The surface this binder covers on centromere protein S from leafhoppers (Cicadellidae) is mostly helical, with stretches of aliphatic, aromatic and methionine side chains set among glutamates and lysines. The binder is a 77-residue minibinder with four helices.

Target: MAADSLNLEDKLKLACYFEVSKICKFVCENNTLLGELQIDKEAKQLIAELIWKKLKVYAEDLEAFAKHAKRSTINAEDVKLMVRRNPSMVEHMTKMADDLASSKDSKKKKQSKEGNKDVVEIE

Starting binder: MKLSLEEIKKLSKDELEKAAISQIAEALGSVSEEHLKKGADILNYIQNETIISIFGNKKLIKLYLKTHVKKPKFLFQ

Structure prediction before any mutation:
């Protein structure tokens, strides 16, 4: 609707802020402090801008990885390479890539039960 | 003191990180060394989870690539 009329950058910044806000809500609701933590709007804006600046740098990396592989498209392997120094993110990105590969049947793979052991077999 | 969006946009990544950590530490109760350490851990978690969420959402990752990769052929098929 009105958001579709925004330029791409503004749409992405808005989406980034919404994702930050969702994750902050999860953190506040699931921390051991049981709701004592409240992350206000200014903090969310700071975090969103920080992530926004990182996303711009990541795009340069993804393009470089695809170009090095003589490809014109960015794939899941490029994303995994981008986050290679963060094992938790590599694990998550690998799982997402596996889910995307198997979801060509449009089954959603909801029965995956996170038991997709093929993520860990390769080590 | 509240910063405007324009002031926030002008901050470097290091300045944004330090400001975000301080704000989280204050939310934990005070800007103490222990709370700054916890704030840094929380910020790192939020950053990682947000990036994972964006890349795990087909619409969001397409928007991301379209925004920062000028040629559509760099988008996932």
């Amino acid at each position: 609707m009105a958001a579709d009329s925004l330029n791409l950058e503004d749409k992405l910044k808005l989406a980034c802020y919404f994702e930050v806000s969702k994750i902050c809500k999860f953190v506040c609701e699931n921390n051991t402090l049981l709701g004592e933590l409240q992350i206000d709007k200014e903090a969310k804006q700071l975090i969103a801008e920080l992530i926004w600046k990182k996303l711009k740098v990541y795009a340069e990396d993804l393009e470089a990885f695809a170009k090095h592989a003589k490809r014109s498209t960015i794939n899941a392997e490029d994303v995994k390479l981008m986050v290679r120094r963060n094992p938790s993110m590599v694990e998550h990105m690998t799982k997402m890539a596996d889910d995307l590969a198997s979801s060509k049947d449009s089954k959603k793979k909801k029965q995956s039960k996170e038991g997709n052991k093929d993520v860990v077999e390769i080590e | 003191m509240k910063l405007s969006l324009e002031e926030i946009k002008k901050l470097s990544k290091d300045e944004l990180e330090k400001a975000a950590i301080s704000q989280i530490a204050e939310a934990l109760g005070s800007v103490s060394e222990e709370h700054l350490k916890k704030g840094a851990d929380i910020l790192n978690y939020i950053q990682n989870e947000t990036i994972i969420s964006i890349f795990g959402n087909k619409k969001l990752i397409k928007l991301y690539l379209k925004t920062h990769v000028k040629k559509p052929k760099f988008l996932f098929q």

Every structure and every change in binding here comes from a computational model, not from measurement. Swaps are always in the binder, and each trial is compared with the working design, the best one so far.

## Trial 1

We begin with Tyr45→Phe, His68→Leu and Pro72→Tyr. Binder Tyr45, in helix 3, rests on target Val27. In helix 4, His68 meets target Trp52, Lys56 and Ala59, while Pro72 has no steady partner. Is this variant a poorer binder than the starting design?

Prediction: No, it is a better binder, and becomes the working design.

Phe45 adds target Phe26, Leu68 trades target Ala59 for Leu12 and Leu55, and Tyr72 reaches target Thr73 and Ile74. Burying more nonpolar surface probably helps, though no single swap can take the credit.

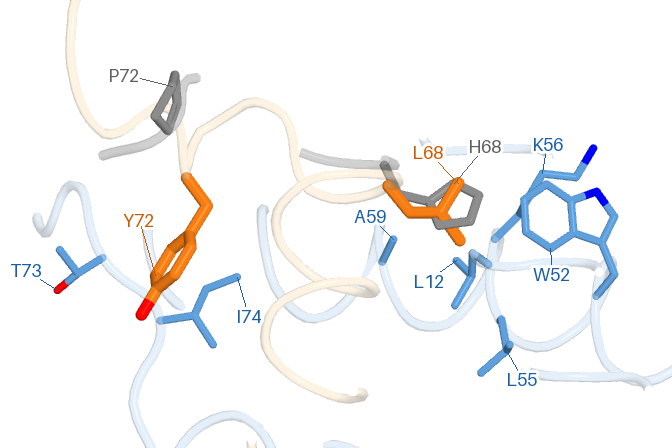
His68→Leu and Pro72→Tyr near target Leu12, Trp52 and Ile74, with old side chains gray, new ones orange and target residues blue. In every panel, a dashed line is a polar contact in that particular model; the text counts only contacts that most of the models share.

## Trial 2

Binder Lys9 sits near the like charge of target Lys13, and Glu17 grazes target Leu50. In helix 3, Ile46 covers target Ile23 and Ile47, and Thr50 meets target Glu19, Val20 and Ile51. Do Lys9→Pro, Glu17→Phe, Ile46→Leu and Thr50→Tyr disrupt association?

Prediction: Yes, association is severely disrupted.

Tyr50 touches more of the target, including Cys16 and Leu55, but Leu46 loses target Ile47. The large ring may crowd its site, and proline may distort helix 1.

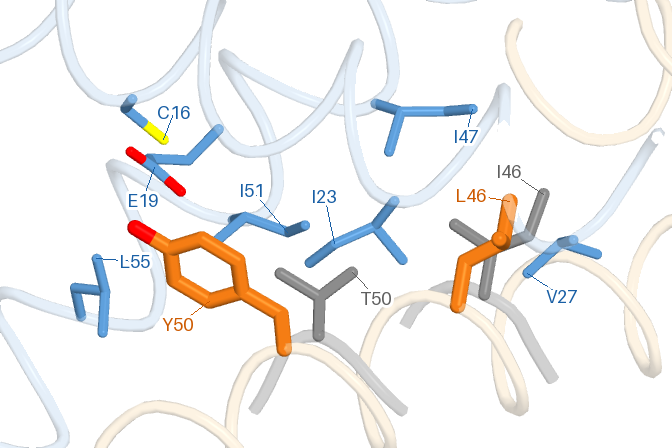
Thr50→Tyr and Ile46→Leu among target Cys16, Ile23, Ile47 and Leu55.

## Trial 3

Binder Ile8, in helix 1, lies against target Gln45, Leu46 and Glu49. Gly56 skims target Met96, and Lys71 makes a backbone hydrogen bond to target Glu63. What do Ile8→Glu, Gly56→Glu and Lys71→Phe do to binding?

Prediction: They weaken it greatly.

The variant cannot be placed reliably on the target, so there are no new contacts to read. One guess is that Glu8 puts a charge where target Leu46 would bury it and Glu49 repel it.

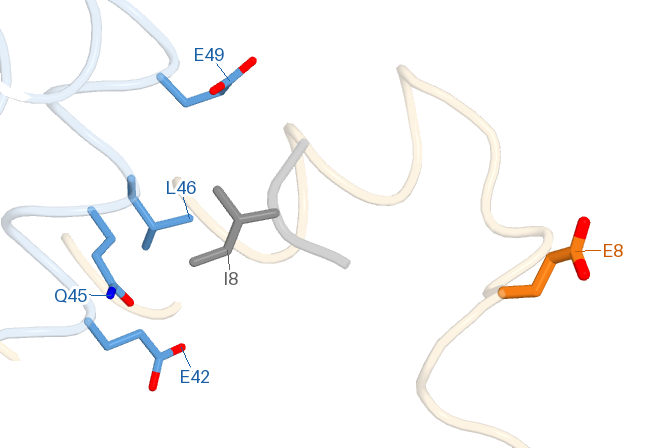
Ile8→Glu, laid onto the earlier design's pose, beside target Gln45, Leu46 and Glu49.

## Trial 4

Consider Phe45→Met, Gln47→Tyr, Asn48→Leu and Thr67→Ile. Binder Phe45 covers target Phe26 and Val27, Gln47 hydrogen-bonds to target Lys54, Asn48 touches target Met89, and Thr67 meets target Leu8, Glu9 and Leu12. Would you keep this variant or drop it?

Prediction: Drop it; binding suffers badly.

Tyr47 bonds to target Tyr58 instead of Lys54, and the binder shifts. Since Leu48 and Ile67 keep their partners, the bulky ring at 47 is a reasonable suspect.

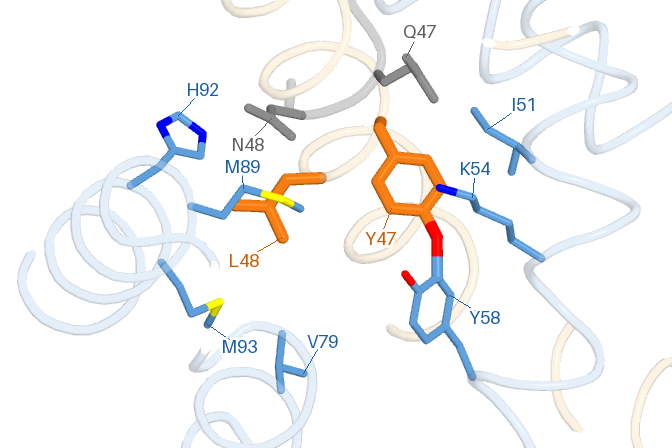
Gln47→Tyr and Asn48→Leu with target Lys54, Tyr58 and Met89.

## Trial 5

Binder Ala20, in helix 2, brushes target Leu46 and Ile47. Leu43 sits on target Ile47 and Leu50, and Leu68 on target Leu12, Trp52, Leu55 and Lys56. What is your call on Ala20→Thr, Leu43→Trp and Leu68→Ile: keep, cut or indifferent?

Prediction: Cut; binding worsens.

Trp43 adds target Ile51, but Ile68 exchanges target Leu55 for Ala59, and helix 2 sheds contacts. Extra bulk at 20 and 43 may lift that helix.

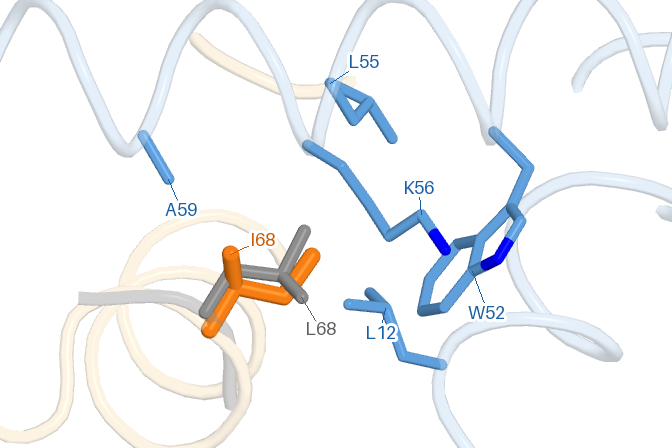
Leu68→Ile beside target Leu12, Trp52, Leu55 and Ala59.

## Trial 6

Binder Leu28, in helix 2, touches target Leu37, Phe45 lies on target Phe26 and Val27, and Lys70 has a backbone hydrogen bond to target Glu63. Do Leu28→Val, Phe45→Tyr and Lys70→Asn impair binding?

Prediction: No, binding is left about intact, and the working design stays.

Val28 moves to target Leu34, Tyr45 gives up target Phe26, and Asn70 has no lasting contact. These losses may be cheap, or offset by a new hydrogen bond from binder Asn48 to target Asn86.

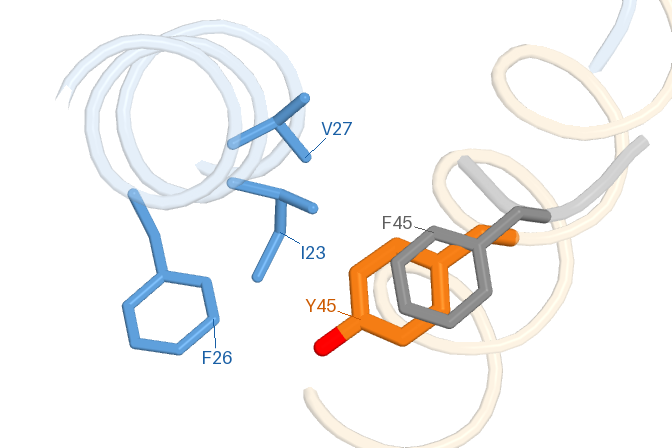
Phe45→Tyr next to target Ile23, Phe26 and Val27.

## Trial 7

Take Lys2→Asn, Ala27→Lys, Leu28→Met and Phe45→Val. Binder Lys2 only grazes target Glu42, as Ala27 does the target loop around Leu37. Leu28 rests on that leucine, and Phe45 on target Phe26 and Val27. Is this variant a poorer binder than the working design?

Prediction: No, it is roughly equivalent, and is not carried forward.

Lys27 forms a salt bridge with target Asp40, Met28 meets target Leu34, and Val45 hardly reaches target Val27. Gains and losses may cancel, or these sites may contribute little.

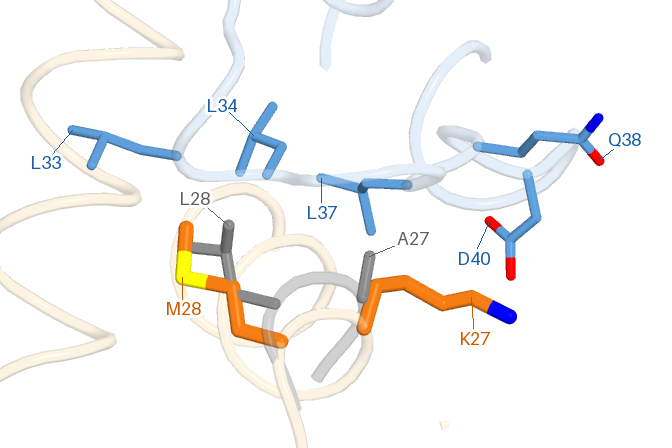
Ala27→Lys and Leu28→Met by target Leu34, Leu37 and Asp40.

## Trial 8

Binder Ile52, in helix 3, nestles against target Met89, His92 and Met96. Leu28 touches target Leu37, and Lys71 meets target Glu63. Do Leu28→Lys, Ile52→Ala and Lys71→Glu disrupt association?

Prediction: Yes, association is disrupted.

Ala52 loses both methionines, and Glu71 brings a negative charge close to target Glu63. Either could outweigh the new hydrogen bond from Lys28 to the backbone of target Leu34.

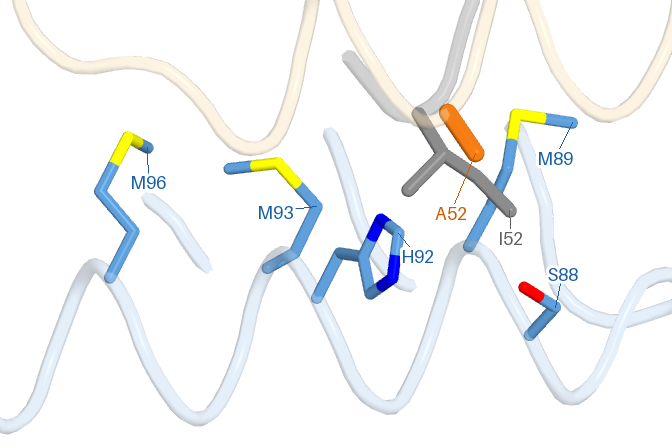
Ile52→Ala facing target Met89, His92 and Met96.

## Trial 9

Binder Lys2 skims target Glu42, binder Ile51 leans on target Tyr58, and Val69, in helix 4, contacts target Ala59, Glu63 and Ile74. What do Lys2→His, Ile51→Leu and Val69→Arg do to binding?

Prediction: They weaken it.

Leu51 gains neighbours, but Arg69 finds no steady partner, and binder Leu68 comes off target Leu12 and Trp52. A long, charged residue replacing compact valine plausibly unseats this part of helix 4.

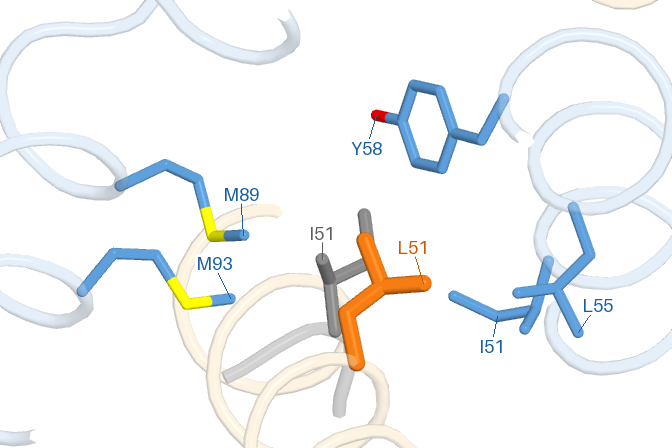
Binder Ile51→Leu among target Leu55, Tyr58 and Met89.

## Trial 10

Consider Leu3→Tyr, Glu49→Arg, Lys73→Ile and Gln77→Asn. Binder Leu3, in the opening loop, brushes target Glu42, and binder Glu49 lies on target Ile23. Lys73 and Gln77 make no steady contact. Would you keep this variant or drop it?

Prediction: Keep it; binding improves, and this becomes the working design.

Binder Tyr3 and Met1 now settle against target Glu42, Arg49 retains target Ile23, and binder Phe55 picks up target Leu62. Ile73 and Asn77 touch little or nothing. Added packing may help, as may a more positive charge near the target's glutamates, but no swap is tested alone.

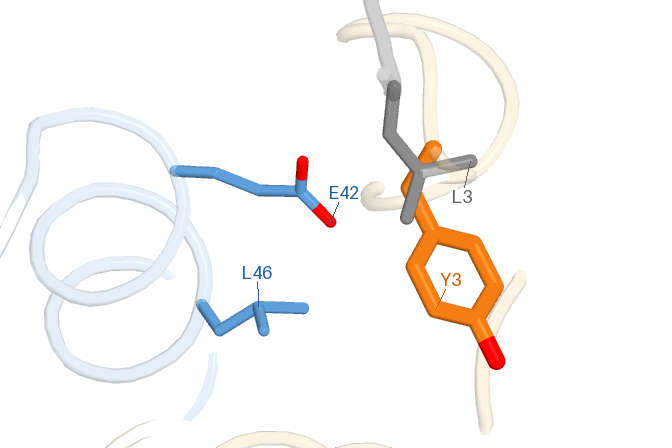
Leu3→Tyr beside target Glu42 and Leu46.

## Trial 11

Binder Ala20 grazes target Leu46 and Ile47, Gln23 hydrogen-bonds to target Glu42 and the Ala43 backbone, and Thr50 meets target Glu19, Val20 and Ile51. What is your call on Ala20→Asp, Gln23→Val and Thr50→Val: keep, cut or indifferent?

Prediction: Cut; binding worsens sharply.

Val50 keeps its neighbours and adds target Ile23, but Asp20 and Val23 hold nothing, and the opening loop leaves target Glu42. Losing glutamine's hydrogen bonds and placing a charge beside nonpolar residues are both likely costs.

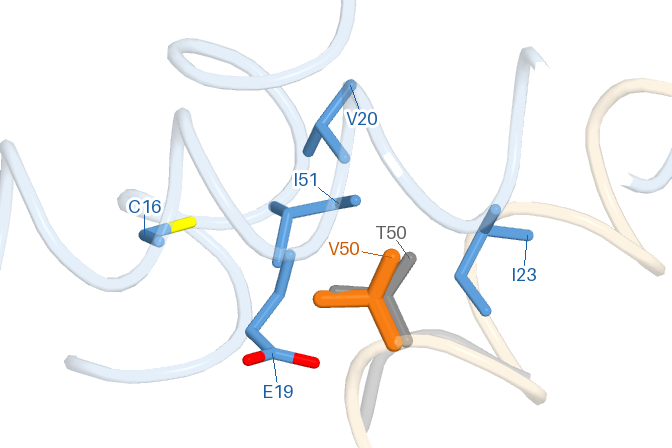
Thr50→Val among target Glu19, Val20, Ile23 and Ile51.

## Trial 12

Binder Ala20 lightly touches target Leu46 and Ile47, Ala27 skims target Leu37 and Gln38, and Leu75, in the tail, has no regular partner. Do Ala20→Ser, Ala27→Asn and Leu75→Lys impair binding?

Prediction: No, binding is left much as it is, and the swaps are set aside.

Asn27 hydrogen-bonds to target Asp40, and Lys75 pairs backbone to backbone with target Ile74. Binder Gln23 switches its hydrogen bond from target Glu42 to Asp40, and Tyr3 loses that glutamate, which suggests an even trade.

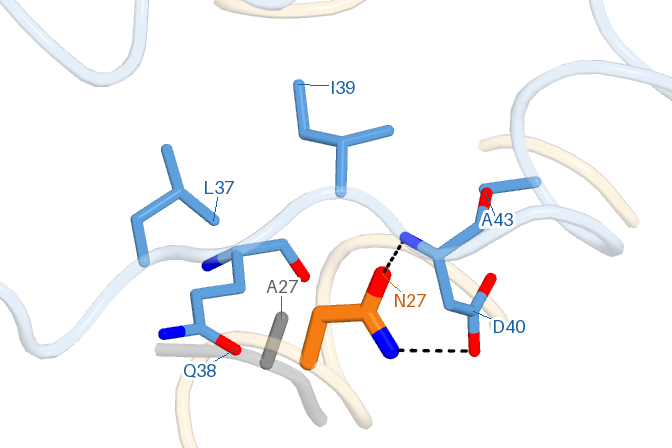
Ala27→Asn near target Gln38 and Asp40.

## Trial 13

Take Leu11→Arg, Leu60→Asn and Leu75→Tyr. Binder Leu11, in a loop, brushes target Leu46 and Lys53. Leu60, in helix 4, lies against target Glu19, and Leu75 has no steady contact. Is this variant a poorer binder than the working design?

Prediction: Yes, a poorer binder.

Arg11 makes a backbone hydrogen bond to target Lys53, Asn60 bonds to target Glu19, and Tyr75 only skims the surface. Binder Leu16 loses target Leu46, but the contacts do not clearly explain the result.

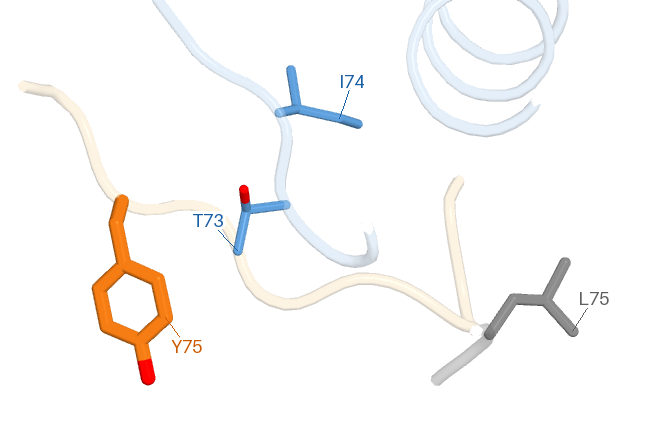
Leu75→Tyr near target Thr73 and Ile74, with the old binder laid onto the new pose.

## Trial 14

Binder Ser4 and Leu75 lie in loops without steady partners, while Ile42, in helix 3, just reaches target Val27, Leu34 and Leu37. Do Ser4→Thr, Ile42→Leu and Leu75→Lys disrupt association?

Prediction: No, association is essentially unaffected, and the working design stands.

Thr4 stays free, Leu42 remains marginal, and Lys75 touches target Thr73. These positions probably sit too far toward the rim for such swaps to matter.

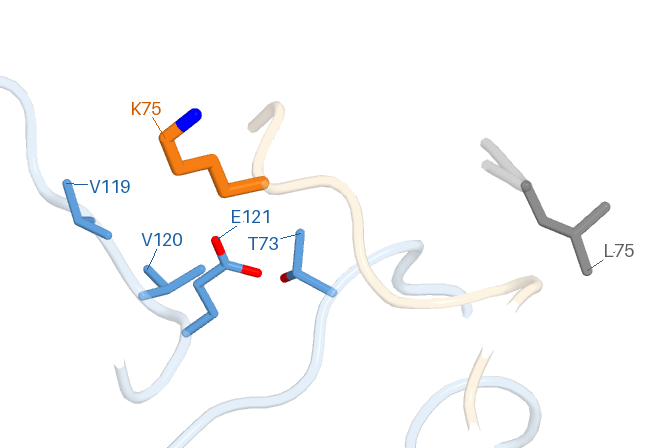
Leu75→Lys near target Thr73 and Glu121, with the old binder laid onto the new pose.

## Trial 15

Binder Phe55, in helix 3, sits among target Leu62, Val79, Met82 and Met93. Binder Ile51 meets target Tyr58 and Met89, and Leu28 target Leu34 and Leu37. What do Leu28→Phe, Ile51→Glu and Phe55→Leu do to binding?

Prediction: They weaken it greatly.

The binder shifts, Glu51 leaves its nonpolar partners for a salt bridge with target Lys54, and Leu55 reaches only target Tyr58 and Met93. An ion pair apparently cannot repay so much lost hydrophobic packing.

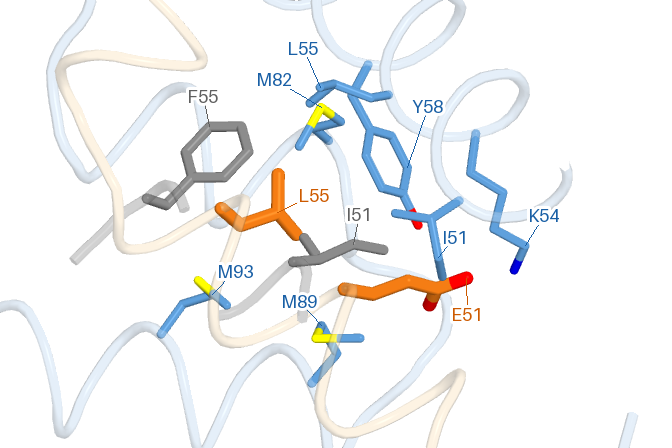
Binder Phe55→Leu and Ile51→Glu with target Lys54, Tyr58, Met82 and Met93.

## Trial 16

Binder Leu16, in helix 2, contacts target Leu46, Glu49, Leu50 and Lys53. Tyr64, in helix 4, touches target Leu12 and hydrogen-bonds to the backbone of target Leu55 and Ala59, while Leu75 is unengaged. Would you keep or drop Leu16→Phe, Tyr64→Ile and Leu75→Thr?

Prediction: Drop them; binding suffers heavily.

Ile64 still finds nonpolar partners but has no hydroxyl for those bonds. Phe16 loses target Glu49, and contacts near the binder's N-terminus fall away. Either swap could be responsible.

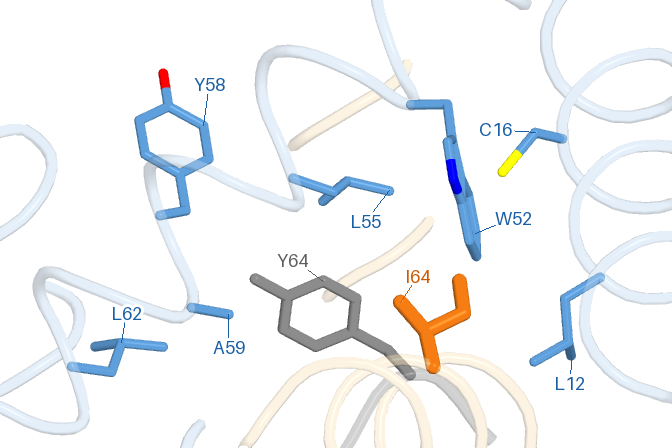
Tyr64→Ile among target Leu12, Trp52, Leu55 and Ala59.

## What the target wants

The best design overall comes from trial 10 and also carries the swaps of trial 1. It is predicted to bind better than the start, with a confidently modelled interface.

Final binder: MKYSLEEIKKLSKDELEKAAISQIAEALGSVSEEHLKKGADILNFIQNRTIISIFGNKKLIKLYLKTLVKKYIFLFN

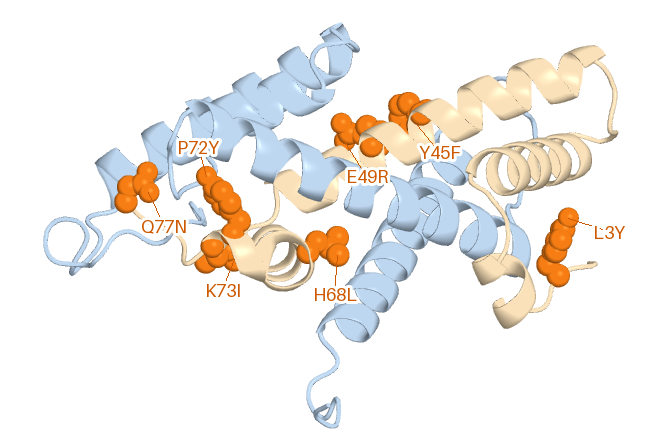
The whole final complex, with the target pale blue, the binder pale orange and side chains that differ from the start as orange spheres.

Because the swaps come in groups, each positional preference is an inference. The predictions favor hydrophobic side chains at binder Ile51, Ile52 and Phe55, facing the target's Tyr58 and methionine-rich patch, and at binder Leu68 and Val69, facing target Leu12, Trp52 and Ala59. They also favor keeping binder Ile8, Leu16 and Leu43 aliphatic along the target helix that bears Leu46 and Leu50.

Around this packing, they favor the hydrogen-bonding side chains of binder Gln23, Gln47 and Tyr64, and a small threonine at 50. Binder Tyr3 and Tyr72, which extend the interface at its edges, both accompany predicted gains, while binder positions 27, 28, 45 and 75 accept some variety.

The things to avoid are charges on nonpolar contacts, trimming the hydrophobic anchors, and large rings in sites already filled. In these predictions, a new hydrogen bond or salt bridge does not rescue a design that gives up its central packing.